Engineer: This site on triosephosphate isomerase is mostly helix surface, where a few hydrophobic side chains lie among many polar and charged ones. How does a nanobody grip that without burying polar groups that would rather face water?

The target sequence is: MPRTLIAGNWKMNGLMANLAEVERVAAEVPASSEGAETLLCLPATLIHAGSAKSEGSGLKIGGETCHANEKGAHTGDLAAEMLKDAGASYVIVGHSERRADHGETDAVVAAQASAALRAGITPIICVGETLDQRDAGEVLTVITTQMAESIPEGAEAAAIVIAYEPVWAIGTGRVATSEQIAEVHTSIRNLLVRRFGDAGRTTRILYGGSMNPGNAAEILAVAEVNGGLIGGASLKAADFLAIYRLAAQ

The starting nanobody is: QVQLQESGGGLEQPGGSLRLSCATSGVDFDILFSGWYRQAPGKQRELVATFYEELENLYADFVEGRFTISRDNAKNTVYLQMNGLRPEDTAVYYCHAVLMRKRGRPAYDYWGQGTQVTVSS

Folding the sequences together gives this model.
Amino acid sequence: MPRTLIAGNWKMNGLMANLAEVERVAAEVPASSEGAETLLCLPATLIHAGSAKSEGSGLKIGGETCHANEKGAHTGDLAAEMLKDAGASYVIVGHSERRADHGETDAVVAAQASAALRAGITPIICVGETLDQRDAGEVLTVITTQMAESIPEGAEAAAIVIAYEPVWAIGTGRVATSEQIAEVHTSIRNLLVRRFGDAGRTTRILYGGSMNPGNAAEILAVAEVNGGLIGGASLKAADFLAIYRLAAQ
Amino acid sequence: QVQLQESGGGLEQPGGSLRLSCATSGVDFDILFSGWYRQAPGKQRELVATFYEELENLYADFVEGRFTISRDNAKNTVYLQMNGLRPEDTAVYYCHAVLMRKRGRPAYDYWGQGTQVTVSS
């Protein structure tokens, strides 16, 4: 069983005062290989200071997207090397919001993931189907295509993380059932094993739909769920740590 | 072209058994996933079972050990052995496959036309 990863995604939230939340999480997460691994992916403006606040703890810091190039005339973008230098050890790529709002294709996502690997940080590669795709019975084909196209050639199973985002469950009022989660997560595991052989059994597959203290125990018990990619509940240390403690049990 | 054909449905009594078959025909494909779904009148289509080549098969909770999915790769046929049938198992059963054509990408979903299973009350 791969080690559980509890990853927060602050998205476009957080000012300097909110580093107090990072500090509170860090104070409760020991530097240990036992239990769940814990990560906060922060806006670029907070990564360096967040990394400083997490120093000496088990809390990891990550970035939110990166450019494919290591440097250059790309005003406003950040390279994976810049995130690494600031203290990030993970980066989220291909998040549903980026795919939808910024037109990021699977090819773009693969290039961003390759850039993360080049810089020595772990990409969290997001995949997931829309409501229309689920209603059309296309879930597994959508996931298969995204997995094939978003994971860069030459990637190793141990160097990547996959996050499944049922896009239709966020902002639509629909709730993914444990059976729906199990179907997709088990199918993702099957694809990883087909691609990587036995090494694919250890790649972590995170659930990226709604996870909060009230449902985390149920979701984490679902087959092939190896953690969560948590949005709103990651903004406050109390909620995030409640989820962490459930995963650590 | 690729087609999925279900067979083996019919009328059965509670406690009885049926074996559903789904033959996949066409040229030049690899089967990535095989599965069975069902839809009762007025209800949403729901997963019954998924066959995984690399993992243990997945079953819906309502199956409760009564059904077994299997696949004969030589015949490109997936089966659902249904034992201990109950009136609530009455539904149209659809086979589903995710196929990759050997000459092309991407993968495609294929659905059978369905086979009726009726379990008398």
């Amino acid at each position: 069983m791969p080690r559980t990863l509890i990853a927060g995604n602050w998205k476009m939230n957080g000012l300097m005062a909110n580093l107090a939340e990072v500090e509170r999480v860090a104070a409760e997460v020991p530097a240990s290989s036992e239990g769940a691994e814990t990560l906060l992916c922060l806006p670029a403006t907070l990564i360096h200071a967040g990394s400083a606040k997490s120093e000496g703890s088990g809390l990891k810091i990550g970035g939110e997207t990166c450019h494919a190039n290591e440097k250059g005339a790309h005003t406003g973008d950040l390279a994976a090397e810049m995130l690494k230098d600031a203290g990030a050890s993970y980066v989220i790529v291909g998040h549903s919001e980026r795919r939808a709002d910024h037109g990021e294709t699977d090819a773009v996502v693969a290039a961003q993931a390759s850039a993360a690997l080049r810089a020595g940080i772990t990409p969290i590669i997001c995949v997931g189907e829309t409501l229309d795709q689920r209603d059309a019975g296309e879930v597994l084909t959508v996931i298969t295509t995204q997995m094939a196209e978003s994971i860069p050639e030459g990637a190793e199973a141990a160097a990547i993380v996959i996050a499944y985002e049922p896009v239709w469950a966020i902002g639509t009022g629909r709730v993914a059932t444990s059976e729906q989660i199990a179907e997709v997560h088990t199918s993702i595991r099957n694809l990883l094993v087909r691609r990587f052989g036995d090494a694919g059994r250890t790649t972590r597959i995170l659930y990226g739909g709604s996870m909060n203290p009230g449902n985390a125990a149920e979701i984490l018990a679902v087959a092939e769920v190896n953690g969560g990619l948590i949005g709103g509940a990651s903004l406050k240390a109390a909620d995030f740590l409640a989820i962490y403690r459930l995963a650590a049990q | 072209q690729v087609q999925l054909q279900e067979s083996g449905g019919g009328l059965e009594q509670p406690g009885g058994s049926l074996r559903l078959s789904c033959a996949t025909s066409g040229v030049d494909f690899d089967i990535l996933f095989s599965g069975w779904y069902r839809q009762a009148p007025g209800k949403q289509r729901e997963l019954v079972a998924t066959f995984y080549e690399e993992l243990e098969n997945l079953y819906a909770d309502f199956v409760e050990g009564r059904f077994t999915i299997s696949r004969d790769n030589a015949k490109n046929t997936v089966y659902l052995q249904m034992n201990g049938l109950r009136p609530e198992d009455t539904a149209v059963y659809y086979c589903h496959a995710v196929l990759m054509r050997k000459r092309g990408r991407p993968a495609y979903d294929y659905w059978g036309q369905g086979t009726q299973v009726t379990v008398s009350s």

Analyst: At the start, the binder's F33 and CDR2 lie along the target helix spanning E179 to R194, while CDR3 meets the helix bearing L140 and T144. Numbering is sequential along each chain, with no antibody scheme, and residues mentioned from 137 upward are the target's. Every structure, and every gain, loss or lack of change, is a computed estimate rather than a measurement.

Engineer: What does F to Y at position 33, in CDR1, do?

Analyst: Predicted binding is reduced. Both rings rest against the target's L140, S187, N190 and L191, and the new hydroxyl bonds to the S187 backbone. Although L32 also gains a hydrogen bond, Y52 loses its bonds to the target backbone and E53 its salt bridge with R194. The hydroxyl may unsettle its neighbours.

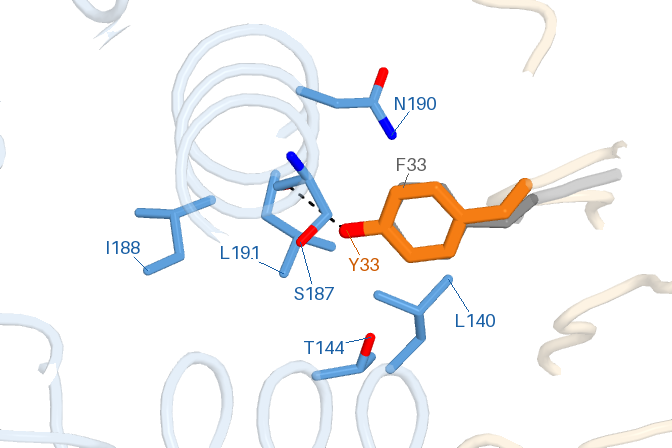
F to Y at position 33 near target L140, S187, N190 and L191, with the old side chain gray, the new one orange and target residues blue. Dashes in these pictures mark polar contacts in a single prediction; the text follows the consensus of the predictions, so the two can differ.

Engineer: And R to K at position 105, in CDR3?

Analyst: That leaves predicted binding essentially unchanged. Arginine only grazes the target's E149, and lysine finds no lasting contact, so there seems little to lose. The starting design stays.

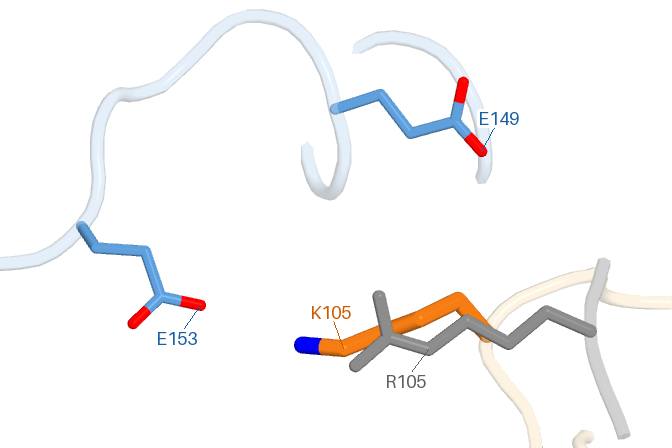
R to K at position 105, with target E149 and E153.

Engineer: What about Y to T at position 52, in CDR2, with R to E at 105?

Analyst: Predicted binding is greatly reduced. Y52 lies across the target's T186, S187 and N190 and hydrogen-bonds to E183 and S187, whereas threonine scarcely reaches N190. Position 105 brushes E149 either way. Small packing gains appear elsewhere, but E54 and D109 lose backbone hydrogen bonds. The missing ring is the likelier cause, though the edits are not separated.

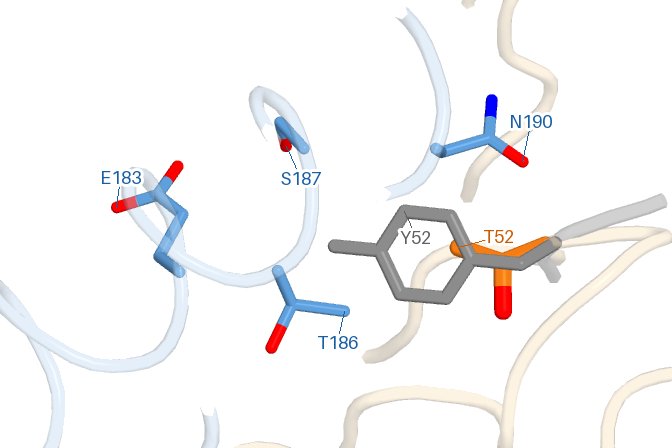
Y to T at position 52, with target E183, T186, S187 and N190.

Engineer: How does E to T at position 54 fare?

Analyst: It reduces predicted binding. The binder's glutamate lies against N190, V193 and R194, with backbone hydrogen bonds to N190 and R201. Threonine keeps only the R201 bond, probably being too short to cover that patch.

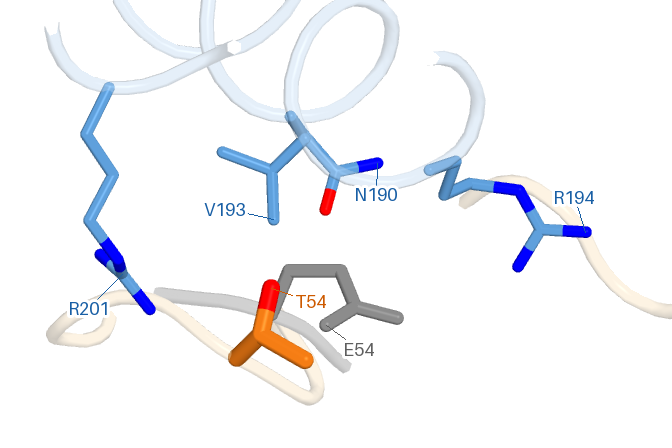
E to T at position 54, with target N190, V193, R194 and R201.

Engineer: Suppose Y to T at position 52 comes with L to H at 58, also in CDR2.

Analyst: There is a large reduction in predicted binding. T52 retains only packing against N190. H58 trades leucine's contact with A182 and E183 for a hydrogen bond to E179, while E53 and E54 lose their holds on R194 and N190. Both designs with T52 fare badly, which casts suspicion on that edit without isolating it.

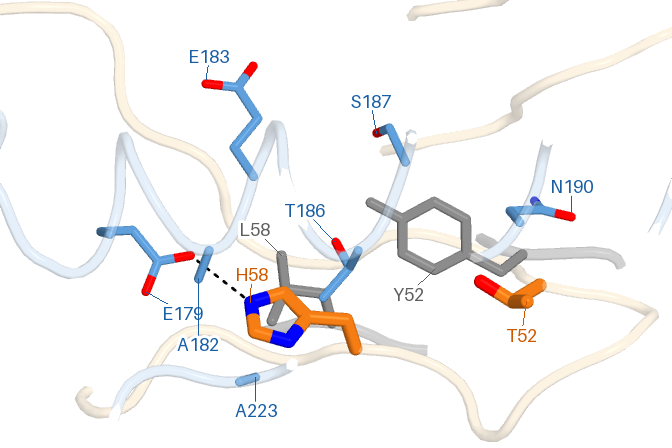
Y to T at position 52 and L to H at 58, with target E179, A182, E183, T186, S187 and N190.

Engineer: And L to F at position 58?

Analyst: Predicted binding is improved, making this the best design so far. Phenylalanine keeps the contact with A182 and E183 and extends it to E179. Even glutamates offer carbon stems, which a broad ring plausibly covers better. The binder's Y37 loses its hydrogen bond to E183, while A107 gains one to T145 and D109 settles against T141.

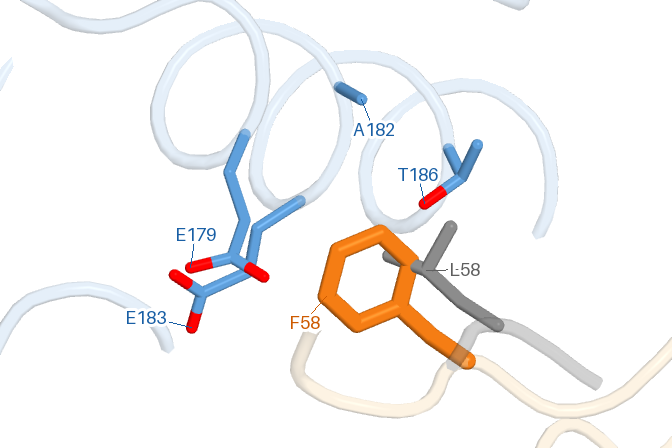
L to F at position 58, with target E179, A182, E183 and T186.

Engineer: With F58 in place, what does I to Y at position 31, in CDR1, do?

Analyst: Predicted binding is sharply reduced. Isoleucine hardly meets R194, and tyrosine gains a backbone hydrogen bond to it. However, Y52 loses its bond to E183, and E54 its bond to N190 and its packing against R194. The bulkier residue may displace CDR2.

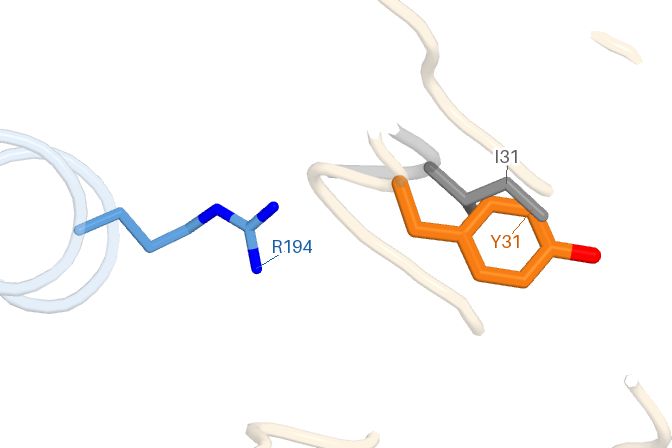
I to Y at position 31, with target R194.

Engineer: What about Y to L at position 59, in CDR2?

Analyst: This edit reduces predicted binding. Tyrosine has no stable target contact and leucine merely skims E179, so their own contacts do not explain it. Y52 and E54 both lose contacts, hinting that Y59 supports the loop's shape.

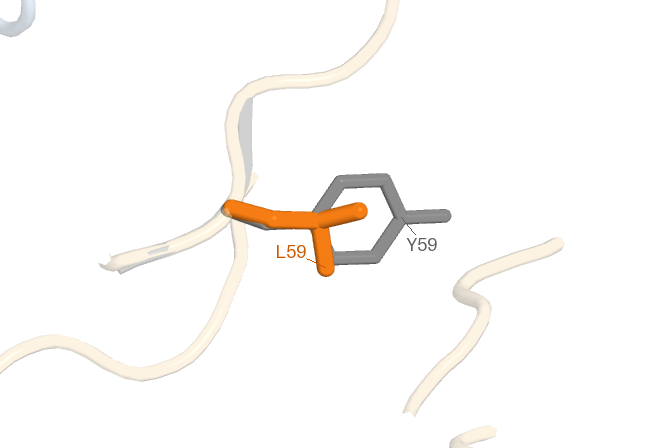
Y to L at position 59, with no target residue close enough to be drawn.

Engineer: And E to Y at position 54?

Analyst: It improves predicted binding and becomes the best design so far. In the F58 design, glutamate packs against V193 and R194 and makes a backbone hydrogen bond to N190. Tyrosine keeps all of that and lies against N190 too. A flat ring likely suits the valine and the arginine's carbon stem, enough to offset E53 losing its salt bridge with R194.

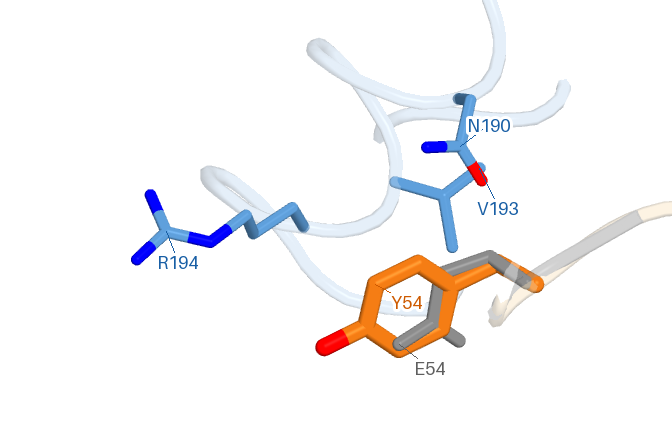
E to Y at position 54, with target N190, V193 and R194.

Engineer: From there, what does Y to N at position 54 do?

Analyst: Predicted binding is reduced, so Y54 stays. Asparagine gives up the contacts with N190, V193 and R194, and has just a backbone hydrogen bond to R201. L55 and F58 lose some packing too. As with threonine, a short polar side chain seems unable to span the patch.

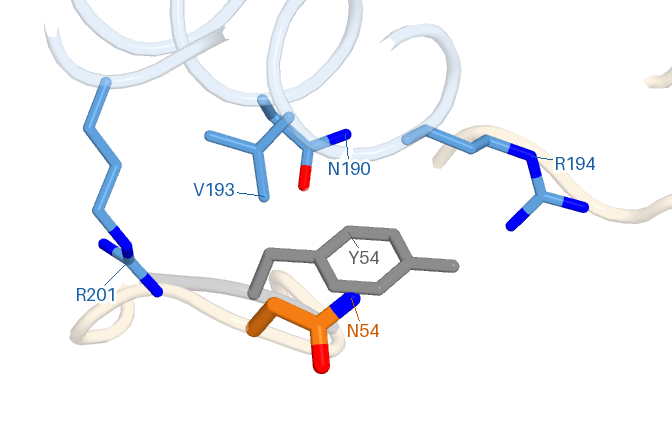
Y to N at position 54, with target N190, V193, R194 and R201.

Engineer: How about L to I at position 32, in CDR1, with P to K at 106, in CDR3?

Analyst: Together they improve predicted binding, and both join the best design so far. Isoleucine keeps leucine's contact with R194 and adds T144, touching both helices. Proline lightly touches T145, and lysine does the same while also grazing E149. Elsewhere, Y52 gains a hydrogen bond to T186 and R105 a salt bridge with E153, though D109 approaches the like-charged E138. Better packing or a loop freed of proline could be responsible; neither edit can be credited alone.

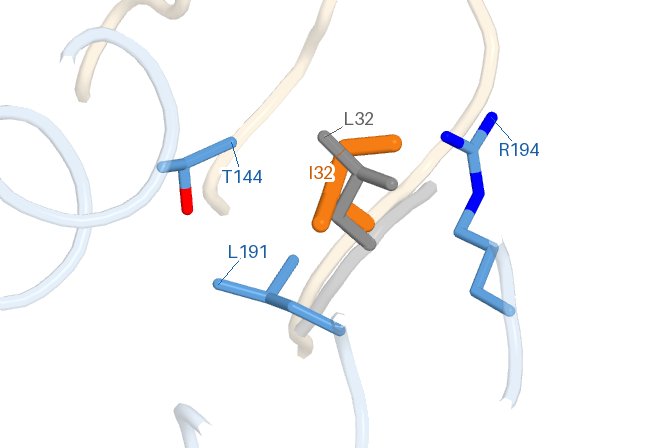
L to I at position 32, with target T144, L191 and R194.

Engineer: What does R to L at position 105 do in that design?

Analyst: Predicted binding is about the same, and R105 stays. Leucine keeps the packing against A148 and E149, loses the hydrogen bond to the A148 backbone and the E153 salt bridge, and removes a positive charge near the target's R195. These effects may cancel, or the salt bridge may be worth little.

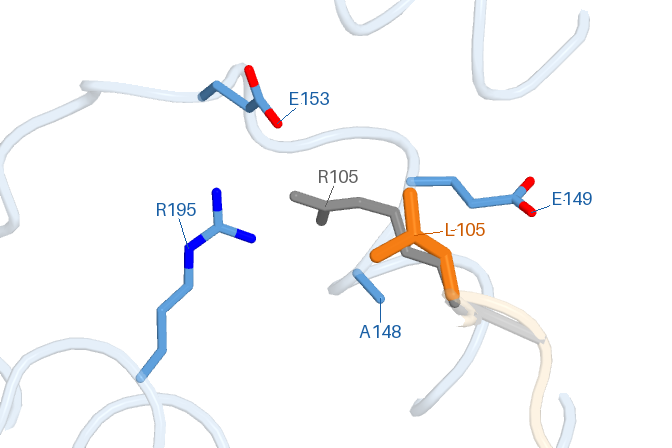
R to L at position 105, with target A148, E149, E153 and R195.

Engineer: And F to N at position 33 with K to Y at 106?

Analyst: Predicted binding is reduced by a wide margin. Asparagine only brushes L140 and S187, leaving N190 and L191 behind, and Y52, Y54 and D61 shed contacts. Y106 sits more firmly against T145 and E149 than lysine does. Uncovering the target's leucines is the likelier cost, though the edits come as a pair.

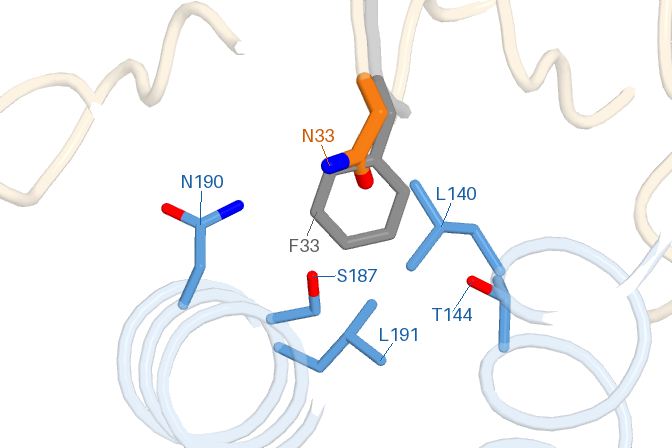
F to N at position 33, with target L140, S187, N190 and L191.

Engineer: What about F to D at position 33 with Y to R at 52?

Analyst: The pair reduces predicted binding. Aspartate, like asparagine, has only faint contact with L140 and S187. Arginine preserves tyrosine's packing and its hydrogen bonds to E183 and T186, but loses those to S187. Its length may limit the damage, although the two effects cannot be separated.

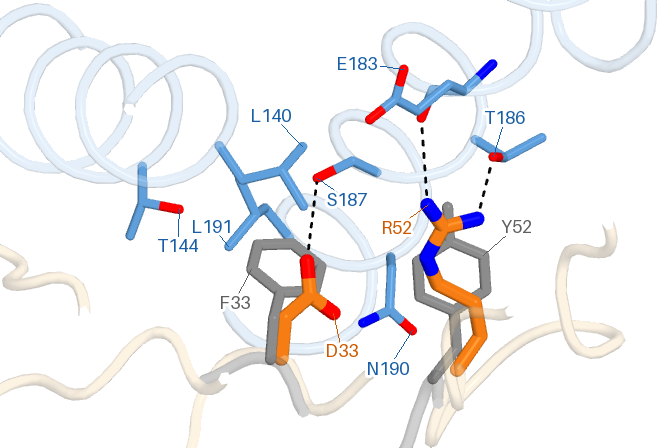
F to D at position 33 and Y to R at 52, with target L140, E183, T186, S187, N190 and L191.

Engineer: Which design comes out best overall?

Analyst: The one carrying I32, Y54, F58 and K106. Its predicted binding is greatly improved over the start, and its interface is modelled with confidence.

Its sequence is: QVQLQESGGGLEQPGGSLRLSCATSGVDFDIIFSGWYRQAPGKQRELVATFYEYLENFYADFVEGRFTISRDNAKNTVYLQMNGLRPEDTAVYYCHAVLMRKRGRKAYDYWGQGTQVTVSS

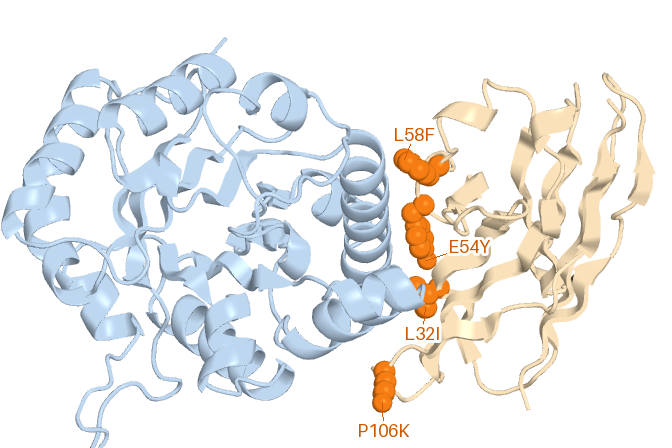
The whole final complex, with the target pale blue, the binder pale orange and side chains that differ from the start as orange spheres.

Engineer: So what does this target want from a binder?

Analyst: The predictions favor aromatic side chains along the helix from E179 to R194: phenylalanine at binder position 33 against L140 and L191, tyrosine at 52 for packing and hydrogen bonds around S187, tyrosine at 54 over V193 and R194, and phenylalanine at 58 over A182 and E183. I32 and K106 are favored as a pair, while position 105 tolerates lysine or leucine where tried.

They disfavor short polar residues at 54, and probably at 33 and 52, along with tyrosine at 31 or 33 and leucine at 59. Here, a new hydrogen bond is not expected to pay if it comes with a looser CDR2.